Side-chain swaps in an antibody Fv designed against a hydrogenase maturation endopeptidase

The target is a HyaD/HybD family hydrogenase maturation endopeptidase from Sulfurovum, or possibly one domain of it. The site centers on a helix near the C-terminus and the strand and loop that follow it.

Target sequence: MKTIVIGVGNTLFKDDGIGVYAASYLKNNYAFSPHLEILDGGTMGLNLIGYLQAYEQVVILDTLSIDDEPGKLYRIPGEAFHGLGAQRNTAHEVEIIQMLEAGALYGLKARVTILGIVPEDITSVSIGLSSALEKQFSSYLQLVLDEITALGIKPRRTKERSLQTVIAELMGSDHR

Starting Fv: VH: EVQLVQSGAEVKKPGASVKVSCKASGYISTIALIYWVRQAPGQGLEWIGEINIKEGATNFNEKFKSRATLTVDTSTSTAYLELSSLRSEDTAVYYCARIYFPEYWGQGTLVTVSS VL: DIQMTQSPSSLSASVGDRVTITCKASQNIELNLAWFQQKPGKAPKGLIYSGTLLQSGVPSRFSGSGSGTDFTLTISSLQPEDFATYYCQQHFSDPVTFGQGTKVEIK

Numbering is sequential along each chain. All structures are computed, and each effect on binding is a prediction drawn from the modelled interface, not a measurement.

At the start, the heavy chain covers the end of the target helix, while the light chain follows the target from R156 to E160. Heavy-chain E50 and light-chain D94 form salt bridges with target K154. Each step modifies the best design so far, the incumbent, and is compared with it.

Step 1 pairs heavy-chain F101K with light-chain E30H. The phenylalanine rests against target L145 and P155, and the glutamate against target T158. The pair is predicted to be deleterious and is dropped. The variant cannot be placed reliably, but putting a charge on a nonpolar patch is one plausible cost.

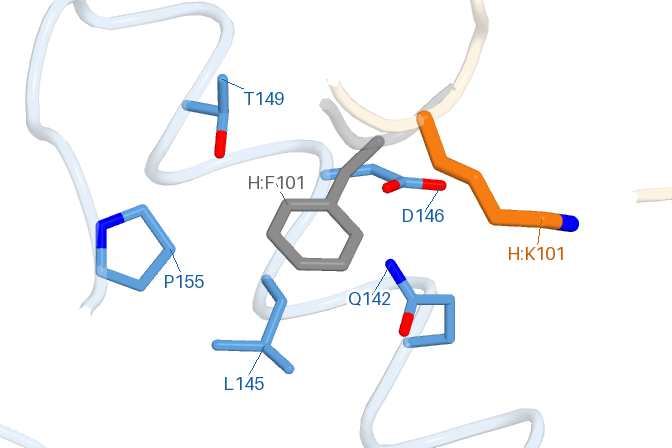
Heavy-chain F101K, with the old side chain gray, the new one orange, and target residues including L145 and P155 blue. These views use one predicted model apiece and draw its polar contacts as dashes; only those that persist from model to model count as bonds in the text.

Step 2 makes heavy-chain K54R in CDR-H2, where the lysine sits near the like charge of target R111. The swap is predicted to be strongly beneficial and gives a new incumbent. The arginine forms a salt bridge with target E147 and lies against A150, although it approaches another positive residue, R75. Elsewhere, heavy-chain A32 gains contact with target T149, light-chain L31 with T158, and the light-chain F92 backbone with R156. The broad guanidinium group probably reaches the helix acid better than lysine does.

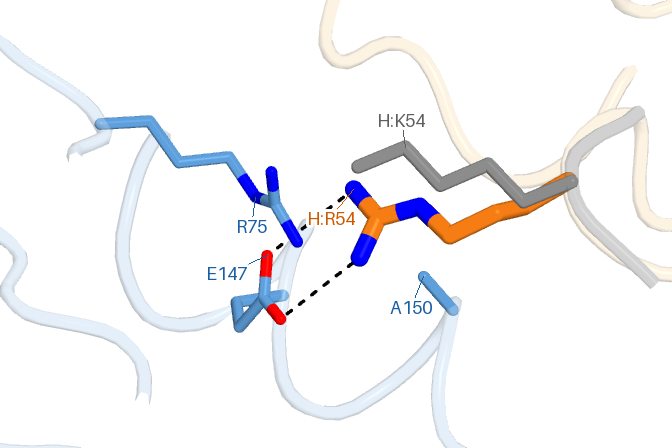
Heavy-chain K54R beside target R75, E147 and A150, with the old binder overlaid on the new pose.

Step 3 combines heavy-chain R98G and light-chain F92E. The arginine forms a salt bridge with target D146. The phenylalanine lies against target R156 and makes backbone hydrogen bonds to it and K154. Together the swaps are predicted to be strongly deleterious, and neither is kept. No dependable pose emerges. Losing the salt bridge, loosening CDR-H3 with glycine or removing the aromatic ring could each contribute.

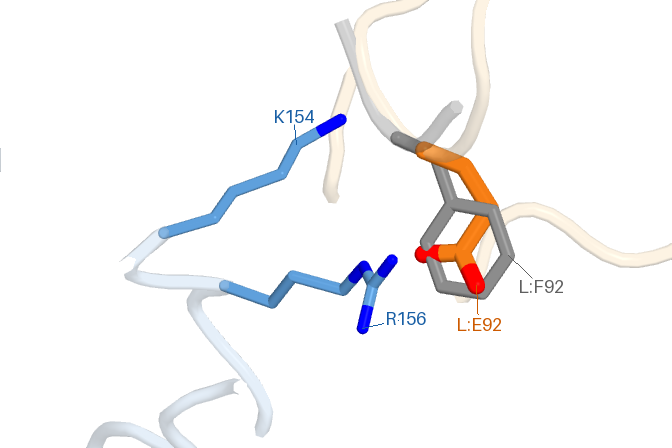
Light-chain F92E near target K154 and R156, overlaid on the earlier pose.

Step 4 introduces light-chain N32R and T52A. The asparagine contacts target R156 and hydrogen-bonds to the R157 backbone, while the threonine also hydrogen-bonds to R157. This variant is predicted to be strongly deleterious and is discarded. Its placement is uncertain, but the swaps likely sacrifice both bonds while bringing positive charge to an already basic strand.

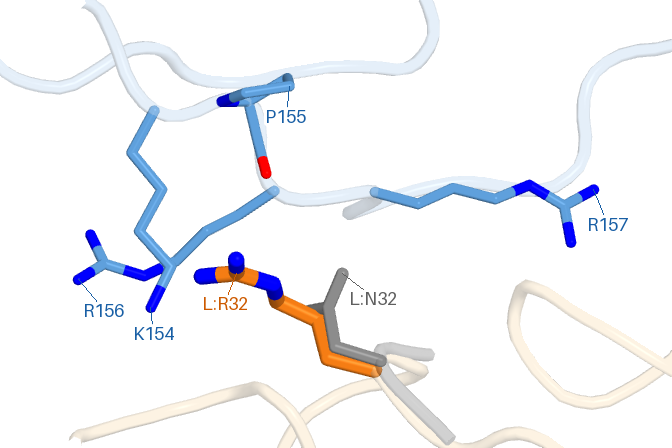
Light-chain N32R along target K154 to R157, overlaid on the earlier pose.

Step 5 makes heavy-chain T30I and light-chain F92W. The threonine only grazes target R75, L143 and D146, and the phenylalanine engages target K154 and R156. The combination is predicted to be beneficial, so both swaps carry forward. The isoleucine brushes D146, and the tryptophan keeps the packing and backbone bond at R156. Its backbone bond to K154 is absent, but heavy-chain Y100 now bonds to that lysine. A larger ring may cover the arginine better, though the two swaps cannot be separated.

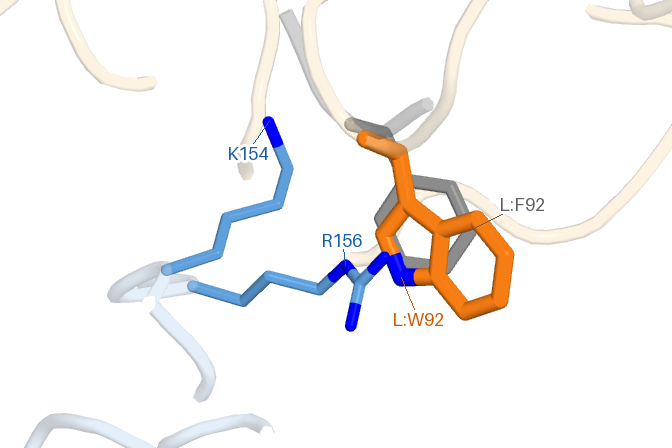
Light-chain F92W beside target K154 and R156.

Step 6 groups heavy-chain R54Q with light-chain E30L and L53Y. The arginine pairs with target E147 and touches A150, while the glutamate and leucine meet target T158 and R157, respectively. The set is predicted to be strongly deleterious, and the incumbent stands. The new contacts cannot be assigned with confidence. Loss of the E147 salt bridge would fit step 2, but the light-chain swaps may also matter.

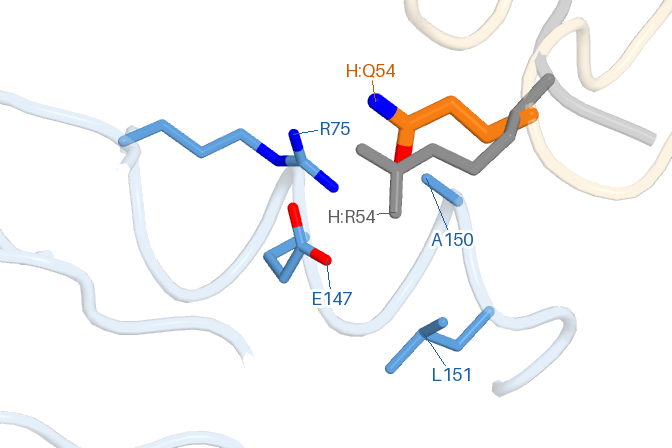
Heavy-chain R54Q near target R75, E147 and A150, overlaid on the earlier pose.

Step 7 tests light-chain P95Y, at a CDR-L3 position with no persistent target contact. The swap is predicted to be neutral and is not retained. The tyrosine finds no steady partner either. The bond from heavy-chain Y100 to target K154 disappears, which suggests that it contributes little.

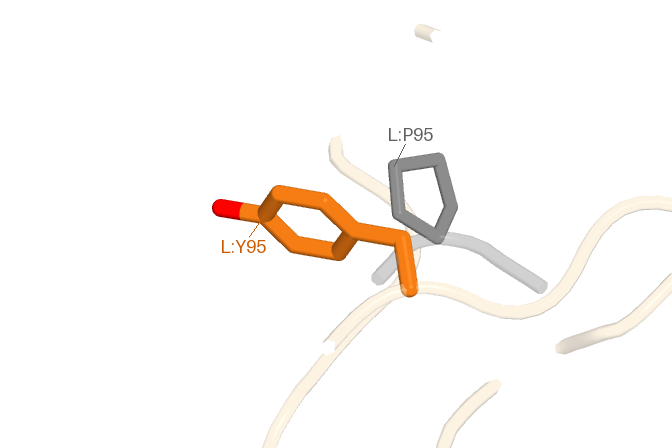
Light-chain P95Y, with no target residue near enough to be drawn.

Step 8 makes light-chain L53G in CDR-L2, where the leucine lies against target R157. It is predicted to be deleterious, so leucine stays. Glycine hardly reaches the arginine, and the likely cost is lost nonpolar packing along that long side chain.

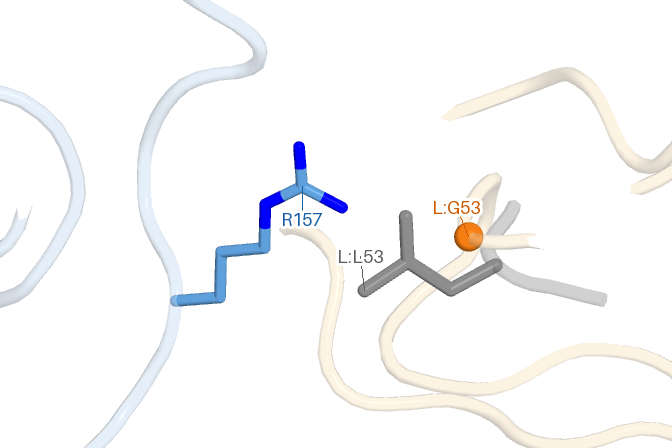
Light-chain L53G beside target R157.

Step 9 tests light-chain N32L, replacing the CDR-L1 asparagine that touches target R156 and bonds to the R157 backbone. This swap is predicted to be strongly deleterious and is rejected. The model finds no reliable arrangement for the complex. Leucine is similar in size but has no side-chain hydrogen-bonding group, which points to the amide as the important feature.

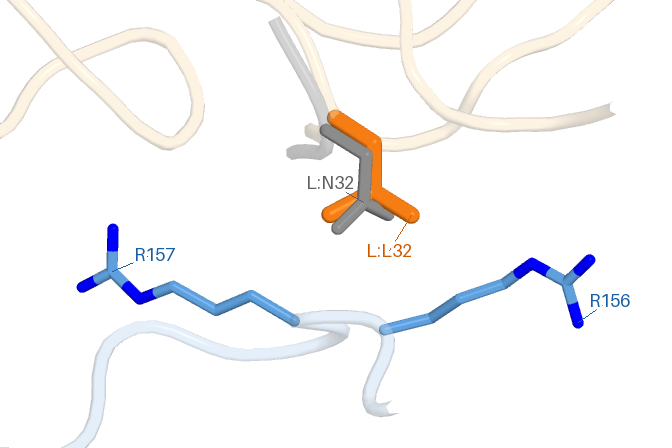
Light-chain N32L near target R156 and R157, overlaid on the earlier pose.

Step 10 pairs heavy-chain L33F with light-chain W92T. The leucine contacts target T149, and the tryptophan covers target R156 and bonds to it through the backbone. The pair is predicted to be deleterious and is set aside. In a shifted pose, the phenylalanine touches T149 and A150, while the threonine makes only a backbone bond to target K154. Light-chain E30 gains a salt bridge with R156, but heavy-chain A32, Y100 and F101 lose contacts. Either the missing indole or the added heavy-chain bulk could be responsible.

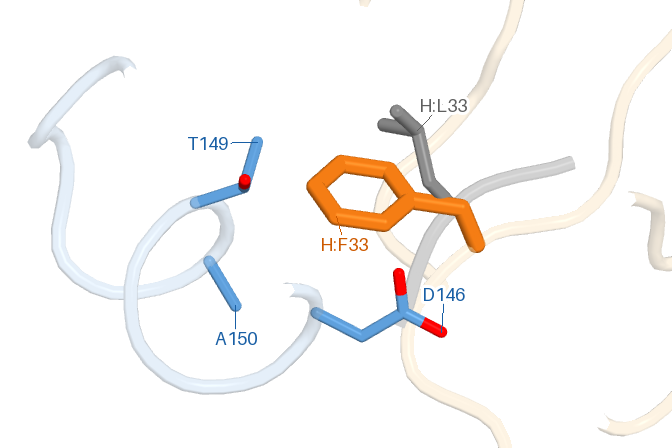
Heavy-chain L33F beside target D146, T149 and A150, with the old binder overlaid on the new pose.

Step 11 combines heavy-chain A32H, L33G and N52I. The alanine touches target T149 and A150, the leucine touches T149, and the asparagine bonds to the backbone of both. These swaps are predicted to be strongly deleterious, and none is kept. The histidine bonds to the target D146 backbone and, like the isoleucine, contacts A150, while the glycine has no stable contact. Gains elsewhere, including heavy-chain E55 against target L151, apparently cannot offset the lost leucine packing and asparagine bonds at the helix end.

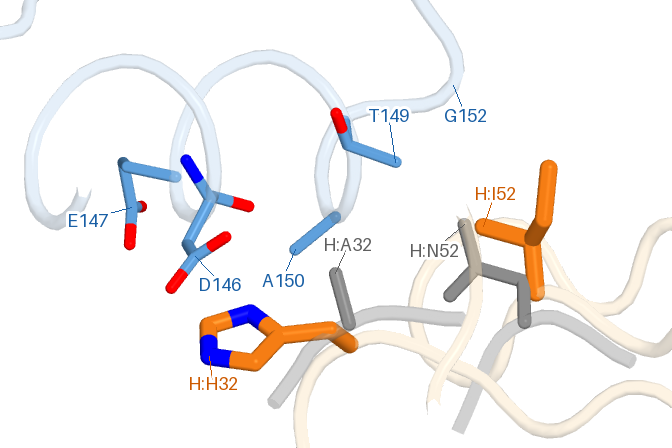
Heavy-chain A32H and N52I near target D146, T149 and A150.

Step 12 makes heavy-chain I53F and Y100L with light-chain L33V. Of the old residues, only the tyrosine steadily engages the target, through its bond to K154. The set is predicted to be beneficial and becomes the incumbent. The new leucine skims target D146, and the other two positions still lack steady contacts. The pose shifts: heavy-chain Y27 now meets target Y74 and bonds to the R75 backbone, and heavy-chain L33 reaches A150. Heavy-chain A32 and R54 leave A150, and A32 also leaves T149. Direct contacts do not explain the gain, which may come from this repositioning.

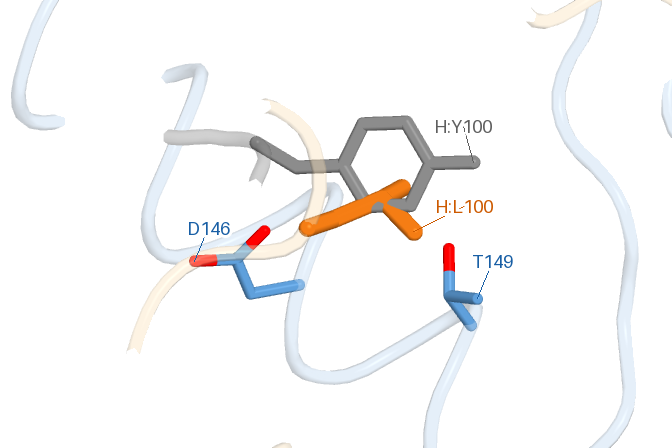
Heavy-chain Y100L near target D146 and T149, with the old binder overlaid on the new pose.

Step 13 tests light-chain N32H. The asparagine now lies against both target R156 and R157 and retains its bond to the R157 backbone. Histidine is predicted to be strongly deleterious and is not adopted. The pose is unresolved. Although histidine can form hydrogen bonds, its ring probably cannot reproduce the geometry of the smaller amide.

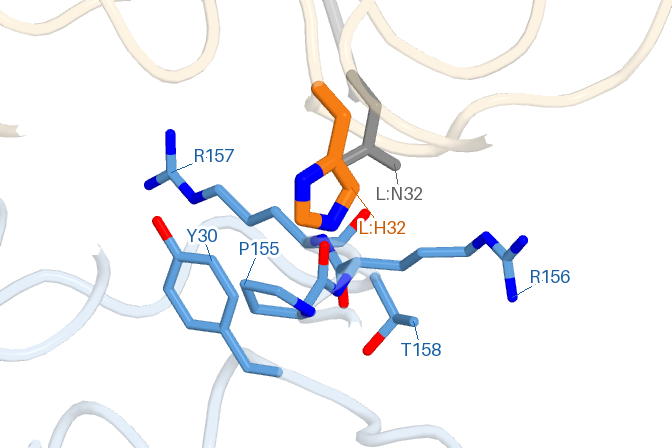
Light-chain N32H near target Y30, R156 and R157, overlaid on the earlier pose.

Step 14 introduces heavy-chain I30M and I99H. The first isoleucine rests on target L73 and L143, and the second lightly touches target Q142 and D146. The result is predicted to be neutral, leaving the incumbent unchanged. Methionine adds contacts with target Y74 and R75, and histidine bonds to D146 and touches T149. The costs of ordering a flexible chain and burying polar groups may cancel these gains.

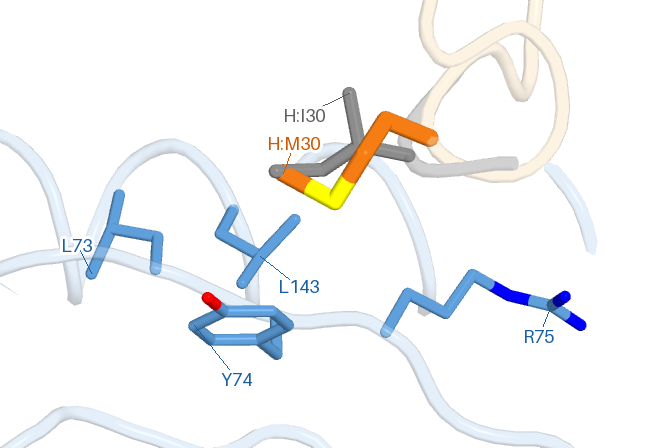
Heavy-chain I30M beside target L73, Y74, R75 and L143.

Step 15 combines heavy-chain Y27G with light-chain L31V and L53D. The tyrosine engages target Y74 and R75. Light-chain L31 spans target R157 to E160 and pairs backbones with R157, which light-chain L53 also contacts. The combination is predicted to be strongly deleterious and is dropped. No trustworthy pose results. All three swaps remove packing surface, and an acid near R157 evidently does not rescue the set.

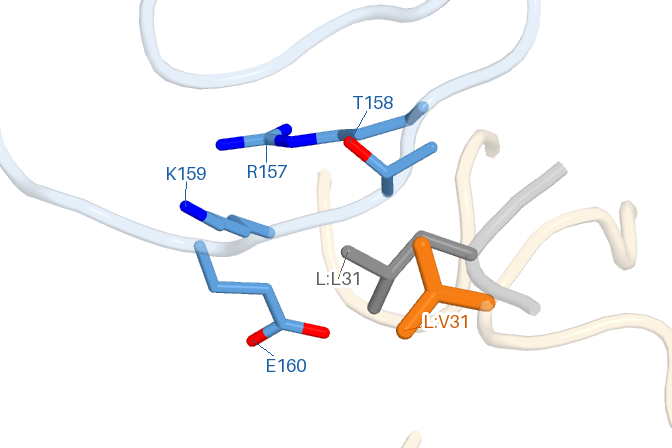
Light-chain L31V along target R157 to E160.

The best design is the incumbent from step 12, carrying heavy-chain T30I, I53F, K54R and Y100L and light-chain L33V and F92W. Its interface is modelled with confidence, and together these swaps are predicted to be strongly beneficial relative to the start.

Final Fv: VH: EVQLVQSGAEVKKPGASVKVSCKASGYISIIALIYWVRQAPGQGLEWIGEINFREGATNFNEKFKSRATLTVDTSTSTAYLELSSLRSEDTAVYYCARILFPEYWGQGTLVTVSS VL: DIQMTQSPSSLSASVGDRVTITCKASQNIELNVAWFQQKPGKAPKGLIYSGTLLQSGVPSRFSGSGSGTDFTLTISSLQPEDFATYYCQQHWSDPVTFGQGTKVEIK

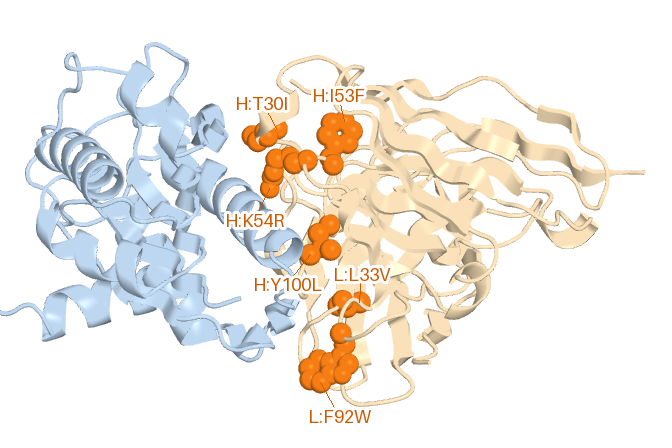
The final complex, with the target pale blue, the binder pale orange, and side chains that differ from the start as orange spheres.

The predictions favor a binder that holds target R156 and R157 through backbone hydrogen bonds and close packing. On the light chain, this means asparagine at 32, leucine at 53 and probably at 31, and likely a large aromatic at 92. On the heavy chain, the clearest preference is arginine at 54, opposite target E147. Grouped swaps give weaker support to heavy-chain Y27 against target Y74, and to heavy-chain L33 and N52 at the helix end. The predictions argue against replacing light-chain N32, trimming contact residues to glycine, or assuming that extra contacts or a complementary charge will make up for lost packing.